User: The target is SH3 domain-binding glutamic acid-rich-like protein: MVIKVFIASSSGSTAIKKQQQDIMGFLTVNKIDFEECDIVTSEDNRKWMREHVPEDFRPTTGVPLPPQIFNEEHYCGNYEAFFDAREEHAVYAFLGLTAPPGSKEAEALTRREQQ

The starting design is a 94-residue minibinder: SREVERKFKGGVLKLTVSIENGNLNVIIRRRENDAPPDRYEVAFDMTLPRSKVTESVIEVMAEMAREILKDVEPDVLDDLLDAMKRNIRELLAQ

Structure prediction before any mutation:
């Protein structure tokens, strides 16, 4: 499985820059492998991201802004969804990955599955 | 360096486009109506080597800026972003 984070490496705003750093920092600290897919200088990455972000997450008149998170072809979400998942200790589920045994995420998942 | 100023319902937008040391710099600042006259906040900025600036890159800059500034009325935003693209193209042609 390959986690892909679509980003603007040249930055489009302070908010986008911070969001990208928060996501990639979390993945790095937790030793989750990922690819950075720059959408500013790579037209292929930009086109792919636009085609694969679900309609409900697209703006009416523009393109979805980075960051956007995928597991292979599966859309995981934007920064807001990532932030919410982290607050609920559900980031591994959000990424479509198995939480490490003994982690807070594994414990939270066990509680939810037990109802 | 090129500068463009536009008034919108909520305040003033200032666009700056420049090439410094081989890098294209694009900055859009905004000031709210009730802010001090020189209190501008950066709403959009982008810096990249001029060699990497293609027409596709110019269009994605405009698309990102449009989404970030979508609270600005469309006619003002259209005008500002058209000026942005034109100034980028003119500076790159020099």
């Amino acid at each position: 499985m390959v986690i892909k984070v679509f980003i603007a490496s040249s930055s489009g705003s302070t908010a986008i820059k911070k969001q990208q750093q928060d996501i990639m920092g979390f993945l790095t600290v937790n030793k989750i492998d990922f690819e950075e897919c720059d959408i500013v200088t790579s037209e292929d990455n930009r086109k792919w991201m636009r085609e694969h972000v679900p309609e409900d997450f697209r703006p009416t008149t523009g393109v979805p802004l980075p960051p956007q998170i995928f597991n292979e072809e599966h859309y995981c979400g934007n920064y807001e969804a990532f932030f919410d998942a982290r607050e609920e200790h559900a980031v591994y589920a959000f990424l479509g990955l198995t939480a490490p045994p003994g982690s807070k995420e594994a414990e939270a998942l066990t509680r939810r599955e037990q109802q | 360096s090129r500068e463009v100023e536009r008034k919108f319902k909520g305040g003033v937008l200032k666009l700056t486009v420049s090439i410094e040391n081989g890098n294209l710099n694009v900055i859009i600042r905004r000031r709210e109506n009730d802010a001090p006259p020189d209190r501008y906040e950066v709403a959009f900025d982008m810096t990249l080597p001029r060699s990497k600036v293609t027409e596709s890159v110019i269009e994605v800059m405009a698309e990102m800026a449009r989404e970030i500034l979508k609270d600005v009325e469309p006619d003002v935003l259209d005008d500002l972003l058209d000026a942005m693209k034109r100034n980028i193209r003119e500076l790159l042609a020099q």

Where do they meet?

Expert: The binder's fourth strand runs along the target's Ser10–Ser13 loop. Its first helix faces target Ile16, Val40, Arg46 and Arg50, and a loop carrying Pro59, Val63, Leu65 and Pro66. All structures and binding effects here come from computation, not experiment. Each trial is compared with the reference, the best design so far.

User: The first trial is D45F+M64Y+N87D. Binder Asp45 shares a backbone hydrogen bond with target Gly12, Met64 touches target Ala8, Leu65 and Pro66, and Asn87 has no lasting contact. What happens?

Expert: The modelled interface deteriorates, so the starting design remains the reference. Phe45 keeps the bond and spreads over target Ser10–Ser13 and Lys17. Tyr64 gains target Ile39 and Val63 but leaves Ala8. Its hydroxyl may suit this nonpolar patch poorly, though no mutation is isolated.

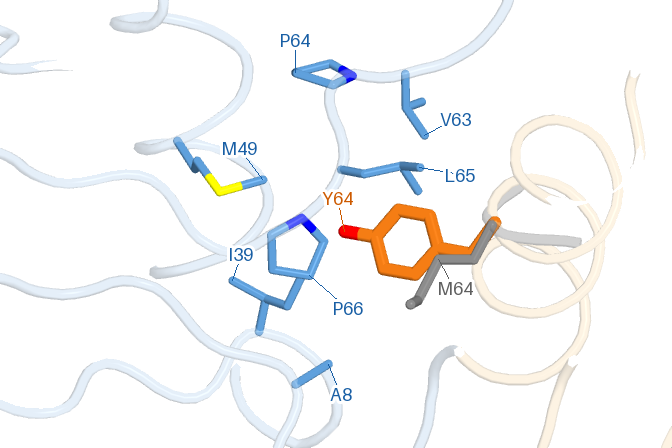
M64Y near target Ala8, Ile39, Leu65 and Pro66, with the old side chain gray, the new one orange and target residues blue. Here and below, any dashes link polar atoms that lie close in one sampled model; the discussion ignores those that don't recur across predictions.

User: What about V60L+M64L+I68M? Binder Val60 rests against target Arg46, Met64 against Ala8, Leu65 and Pro66, and Ile68 against Ser13 and Ile16.

Expert: This set makes the modelled interface deteriorate. Leu60 adds target Ile39 and Val40, and Met68 adds Ala15, but Leu64 retains only Pro66, and binder Glu67 loses target Pro59. Those losses may outweigh the gains.

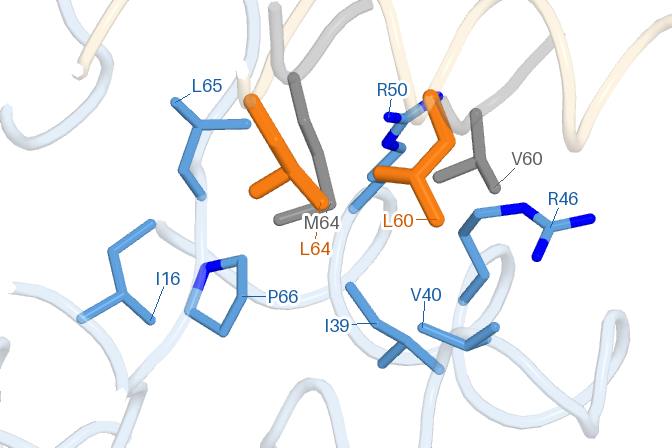
M64L and V60L with target Ile39, Val40, Arg46 and Pro66.

User: Binder Glu67 lies against target Pro59 and Leu65. What does E67K do?

Expert: The modelled interface deteriorates sharply. The binder can no longer be placed reliably, so there are no new contacts to read. The charge is reversed, but Glu67 has no salt bridge to lose, and the cause is unclear.

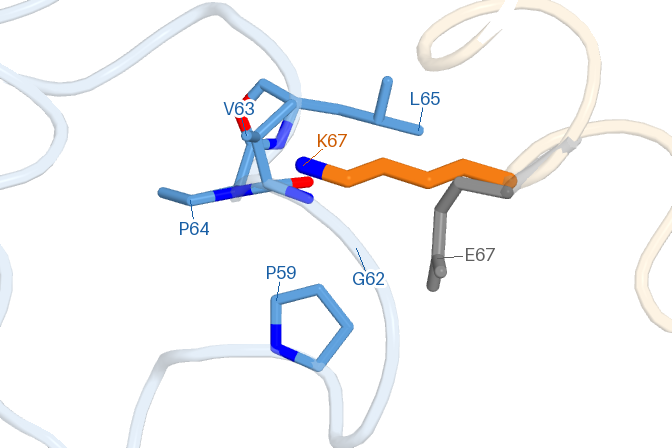
E67K overlaid on the reference pose, near target Pro59 and Leu65.

User: And L48Q+V57E+E67D? Binder Leu48 grazes target Ser10, Val40 and Thr41, Val57 touches Val40, and Glu67 meets Pro59 and Leu65.

Expert: A large deterioration of the modelled interface follows, leaving the pose uncertain. Polar groups beside target Val40 could be costly, as could the shorter side chain at binder position 67. This trial cannot separate them.

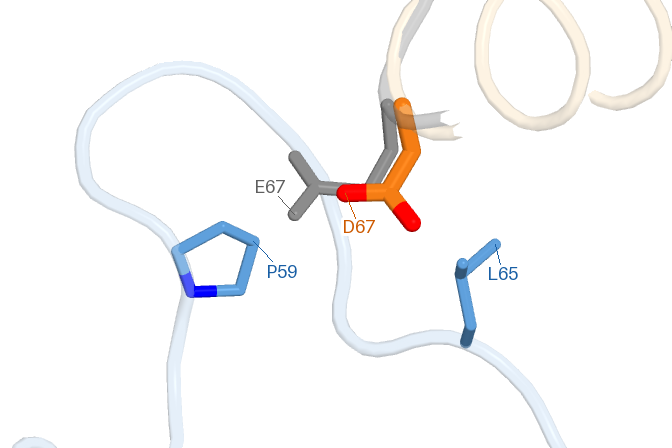
E67D overlaid on the reference pose, beside target Pro59 and Leu65.

User: How does L48K fare, given binder Leu48's light contact with target Ser10, Val40 and Thr41?

Expert: The modelled interface deteriorates severely, with no dependable pose. So light a contact hardly explains that. Leucine may support the binder's own fold or help shield target Val40 from water, jobs a charged side chain does poorly.

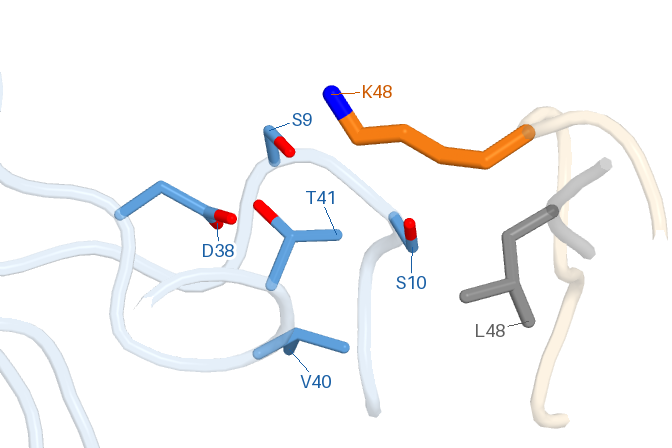
L48K overlaid on the reference pose, near target Ser10, Val40 and Thr41.

User: What if E67H replaces the binder glutamate next to target Pro59 and Leu65?

Expert: With histidine, the modelled interface deteriorates greatly and the placement is unresolved. Histidine is mostly neutral, so a full positive charge is apparently not needed to disrupt this position.

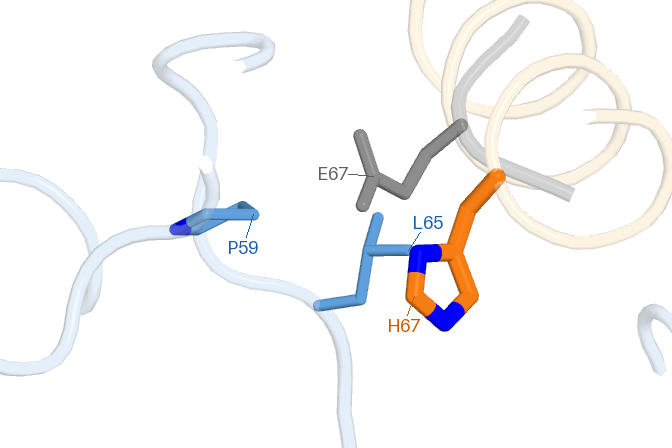
E67H beside target Pro59 and Leu65.

User: I68V trims the binder isoleucine that touches target Ser13 and Ile16. What follows?

Expert: The modelled interface deteriorates. Val68 only brushes target Leu65, and binder Glu63 loses target Val63, although binder Thr47 gains a backbone hydrogen bond to target Ser10. Valine is one carbon smaller and probably falls short of Ser13 and Ile16.

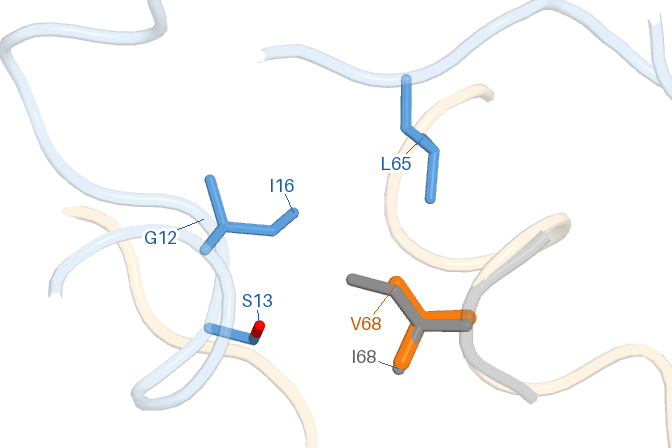
I68V with target Gly12, Ser13, Ile16 and Leu65.

User: What comes of A43Q+F44L+E67F? Binder Ala43 skims target Ser13, Phe44 covers Gly12, and Glu67 contacts Pro59 and Leu65.

Expert: Together they make the modelled interface deteriorate drastically, and no trustworthy pose emerges. Losing Glu67 could be enough, judging by the single mutations there, but the two strand mutations may contribute.

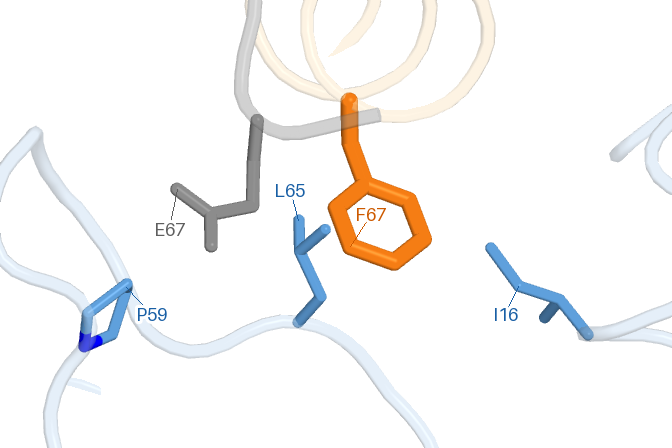
E67F near target Ile16, Pro59 and Leu65.

User: Now take E67D alone, which keeps the binder's negative charge beside target Pro59 and Leu65.

Expert: Here the modelled interface deteriorates steeply, again without a reliable pose. Charge alone is therefore insufficient. Glutamate's extra methylene may provide the reach to lie along those nonpolar residues. Since lysine and histidine cannot substitute either, length and acidity may both matter.

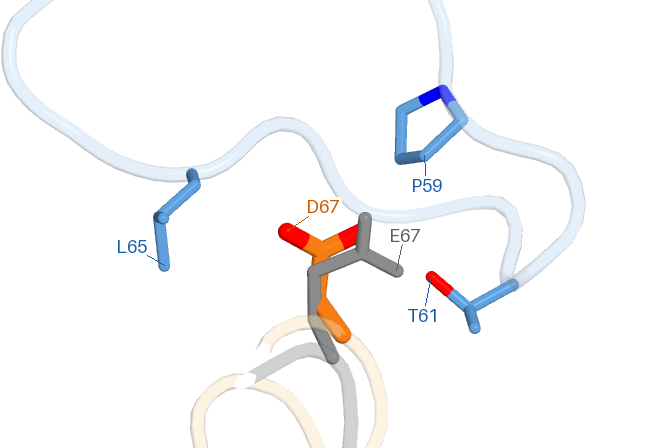
E67D with target Pro59, Thr61 and Leu65.

User: What does F44S do to the binder position covering target Gly12?

Expert: It causes the modelled interface to deteriorate. Ser44 makes only glancing contact with target Gly12 and Ser13, and binder Met46 loses target Val40. Glycine leaves its backbone exposed, and a broad ring probably covers it better than a small polar group.

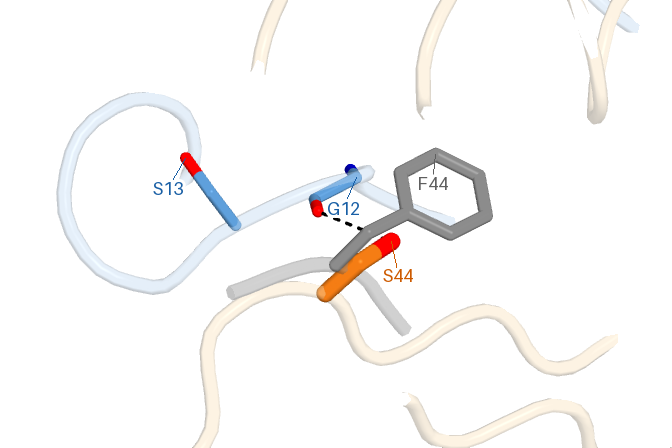
F44S beside target Gly12 and Ser13.

User: How about L48I+S56L+E63D? Binder Leu48 grazes target Ser10, Val40 and Thr41, Ser56 hydrogen-bonds to Arg46, and Glu63 forms a salt bridge with Arg50 while touching target Val63.

Expert: The result is a major deterioration of the modelled interface, with the binder's position in doubt. Leucine's side chain cannot hydrogen-bond, and aspartate may not reach target Arg50. Either could matter, as could the altered branching at binder position 48.

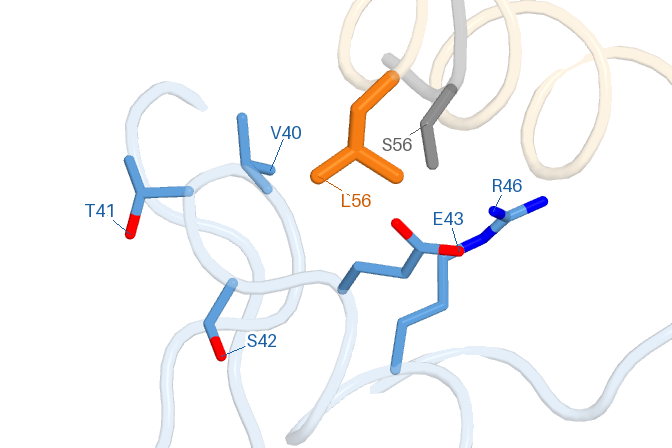
S56L near target Val40, Thr41, Glu43 and Arg46.

User: Binder Val60 touches only target Arg46. What happens with V60F?

Expert: The modelled interface improves, and this variant becomes the reference. Phe60 keeps target Arg46 and adds Ile39, Val40 and Val63, while binder Ile68 picks up target Leu65. The ring likely fills nonpolar space that valine leaves open, and an aromatic face is a good partner for arginine.

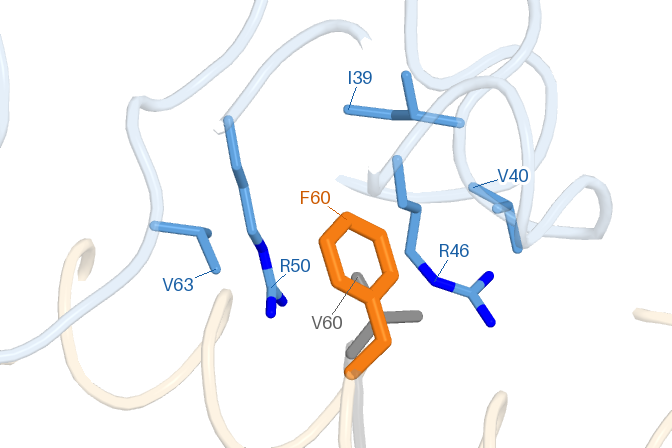
V60F among target Ile39, Val40, Arg46 and Val63.

User: In this reference, binder Met64 contacts target Ala8 and Pro66. What about M64F?

Expert: With this mutation the modelled interface improves, so Phe64 is carried forward alongside Phe60. It retains both contacts and adds target Ser11, Gly12, Ile16 and Leu65, while binder Ile68 trades target Leu65 for Gly12. The pocket seems to suit a large, wholly nonpolar ring. That fits the sparser contacts of leucine and the different placement of tyrosine, though both come with other mutations.

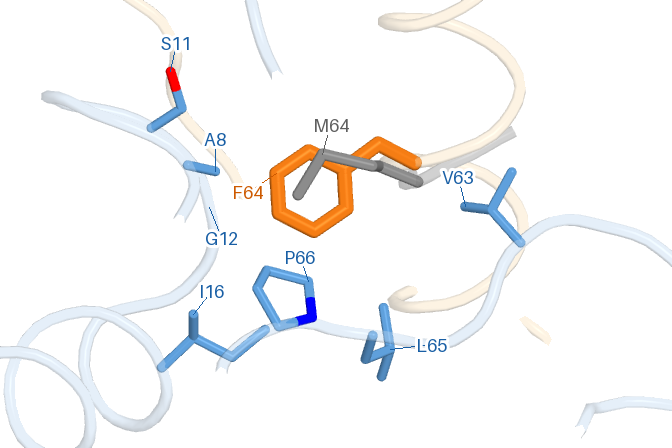
M64F among target Ala8, Gly12, Ile16, Leu65 and Pro66.

User: Binder Val12, on the second strand, has no persistent target contact. Does V12T matter?

Expert: The modelled interface is essentially unchanged, and the reference keeps valine. Thr12 also stays clear of the target, and its similar branched shape probably suits the strand.

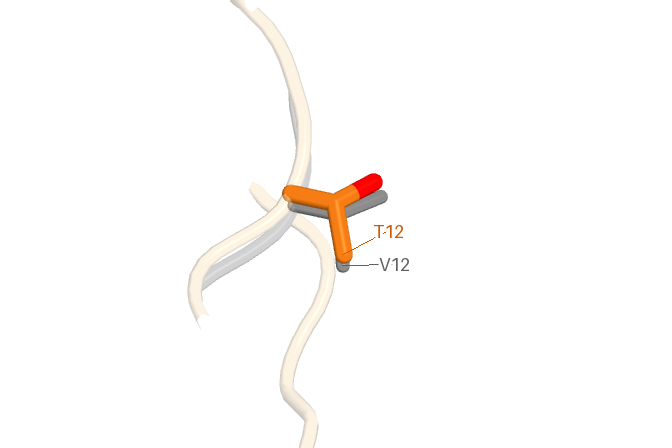
V12T, with no target residue close enough to draw.

User: What of F44L+E63K+F64M? Binder Phe44 covers target Gly12, Glu63 here touches target Val63, and Phe64 spans Ala8, Ser11, Gly12, Ile16, Leu65 and Pro66.

Expert: The modelled interface deteriorates heavily. Leu44 has no stable contact, Met64 keeps only target Pro66, and Lys63 still touches target Val63. Binder Ile68 shifts from target Gly12, Ser13 and Ile16 to Leu65, and binder Leu48 gains target Val40. Removing two rings and putting a positive charge near target Arg50 could each contribute.

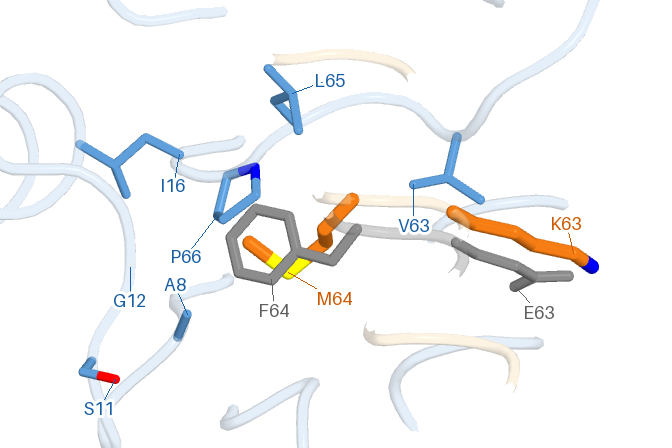
F64M and E63K with target Ala8, Ile16, Val63, Leu65 and Pro66.

User: And D45F+P74S+N87D? Binder Asp45 now has a salt bridge to target Lys17 besides its backbone bond to Gly12. Pro74 and Asn87, in the binder's second helix, make no regular contact.

Expert: This combination improves the modelled interface, and all three mutations enter the reference. Phe45 gives up the salt bridge, keeps the backbone bond and lies across target Ser10–Ser13. Ser74 and Asp87 remain off the interface. Covering the loop is a plausible reason, but Phe45 is not tested alone. D45F and N87D also appear in the first trial, which casts suspicion on Tyr64 there, although the backgrounds differ.

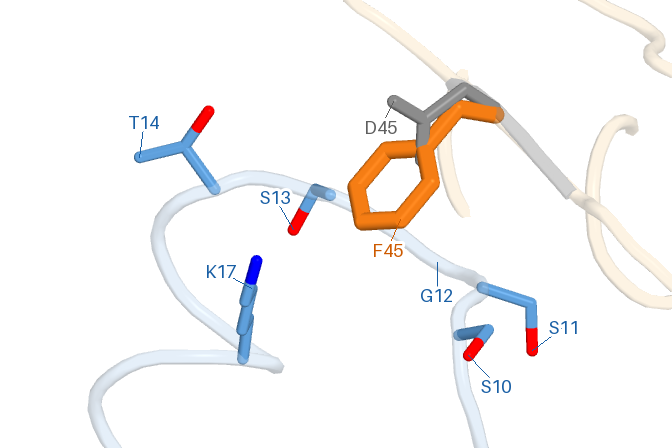
D45F along target Ser10, Ser11, Gly12, Ser13 and Lys17.

User: Binder Phe60 currently meets target Ile39, Val40 and Arg46. What does F60M do?

Expert: The modelled interface deteriorates substantially, so Phe60 stays. Met60 keeps target Val40 and Arg46 but loses Ile39. Binder Lys52 also lets go of target Thr41, and binder Phe64 of target Ser11. As with valine, being nonpolar seems insufficient, and the rigid ring may steady neighbouring contacts.

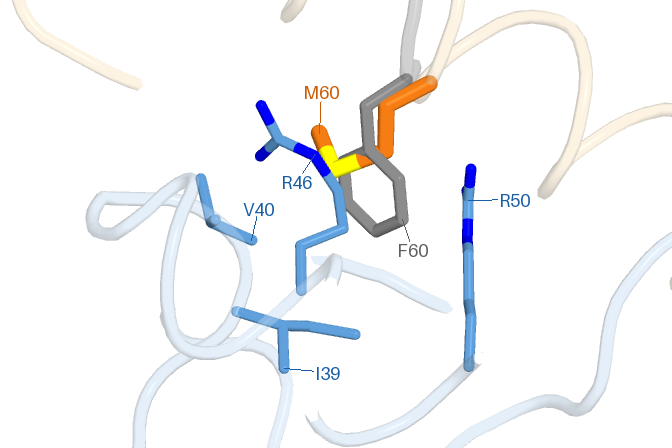
F60M with target Ile39, Val40, Arg46 and Arg50.

User: Which design is best overall?

Expert: It carries D45F+V60F+M64F+P74S+N87D. Its modelled interface is greatly improved over the start and is predicted with confidence.

Its sequence is: SREVERKFKGGVLKLTVSIENGNLNVIIRRRENDAPPDRYEVAFFMTLPRSKVTESVIEFMAEFAREILKDVESDVLDDLLDAMKRDIRELLAQ

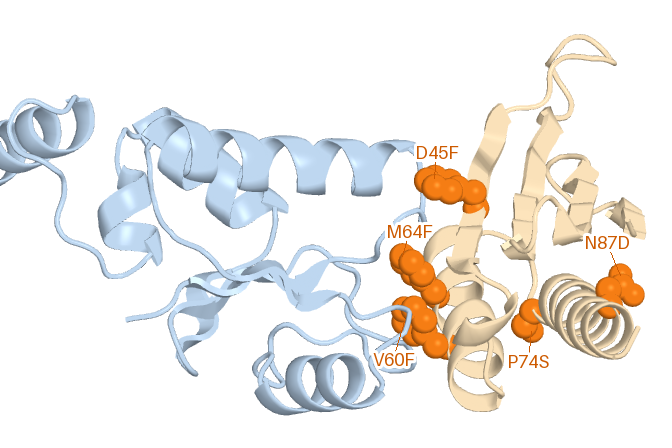
The final complex, with the target pale blue, the binder pale orange and side chains that differ from the start as orange spheres.

User: What does this target want from a binder?

Expert: The predictions favor two phenylalanines on the binder's first helix: Phe60 against target Ile39, Val40 and Arg46, and Phe64 between target Ala8, Ile16, Leu65 and Pro66. Nearby, they favor glutamate specifically at binder position 67, beside target Pro59 and Leu65, and enough nonpolar reach at 68 to meet target Ser13 and Ile16.

Along the target's Ser10–Ser13 loop, they favor a strand with backbone hydrogen bonds from binder positions 45 and 47, a ring at 44 and probably another at 45. Binder Met46 and Lys52 contact target Val40 and Thr41, respectively, but are untested. Binder Ser56 and Glu63 pair with target Arg46 and Arg50 and look worth keeping, though they change only in combinations.

The predictions argue against lysine, histidine or aspartate at binder position 67, lysine at 48, serine at 44, valine at 68, and replacing the rings at 60 or 64 with methionine.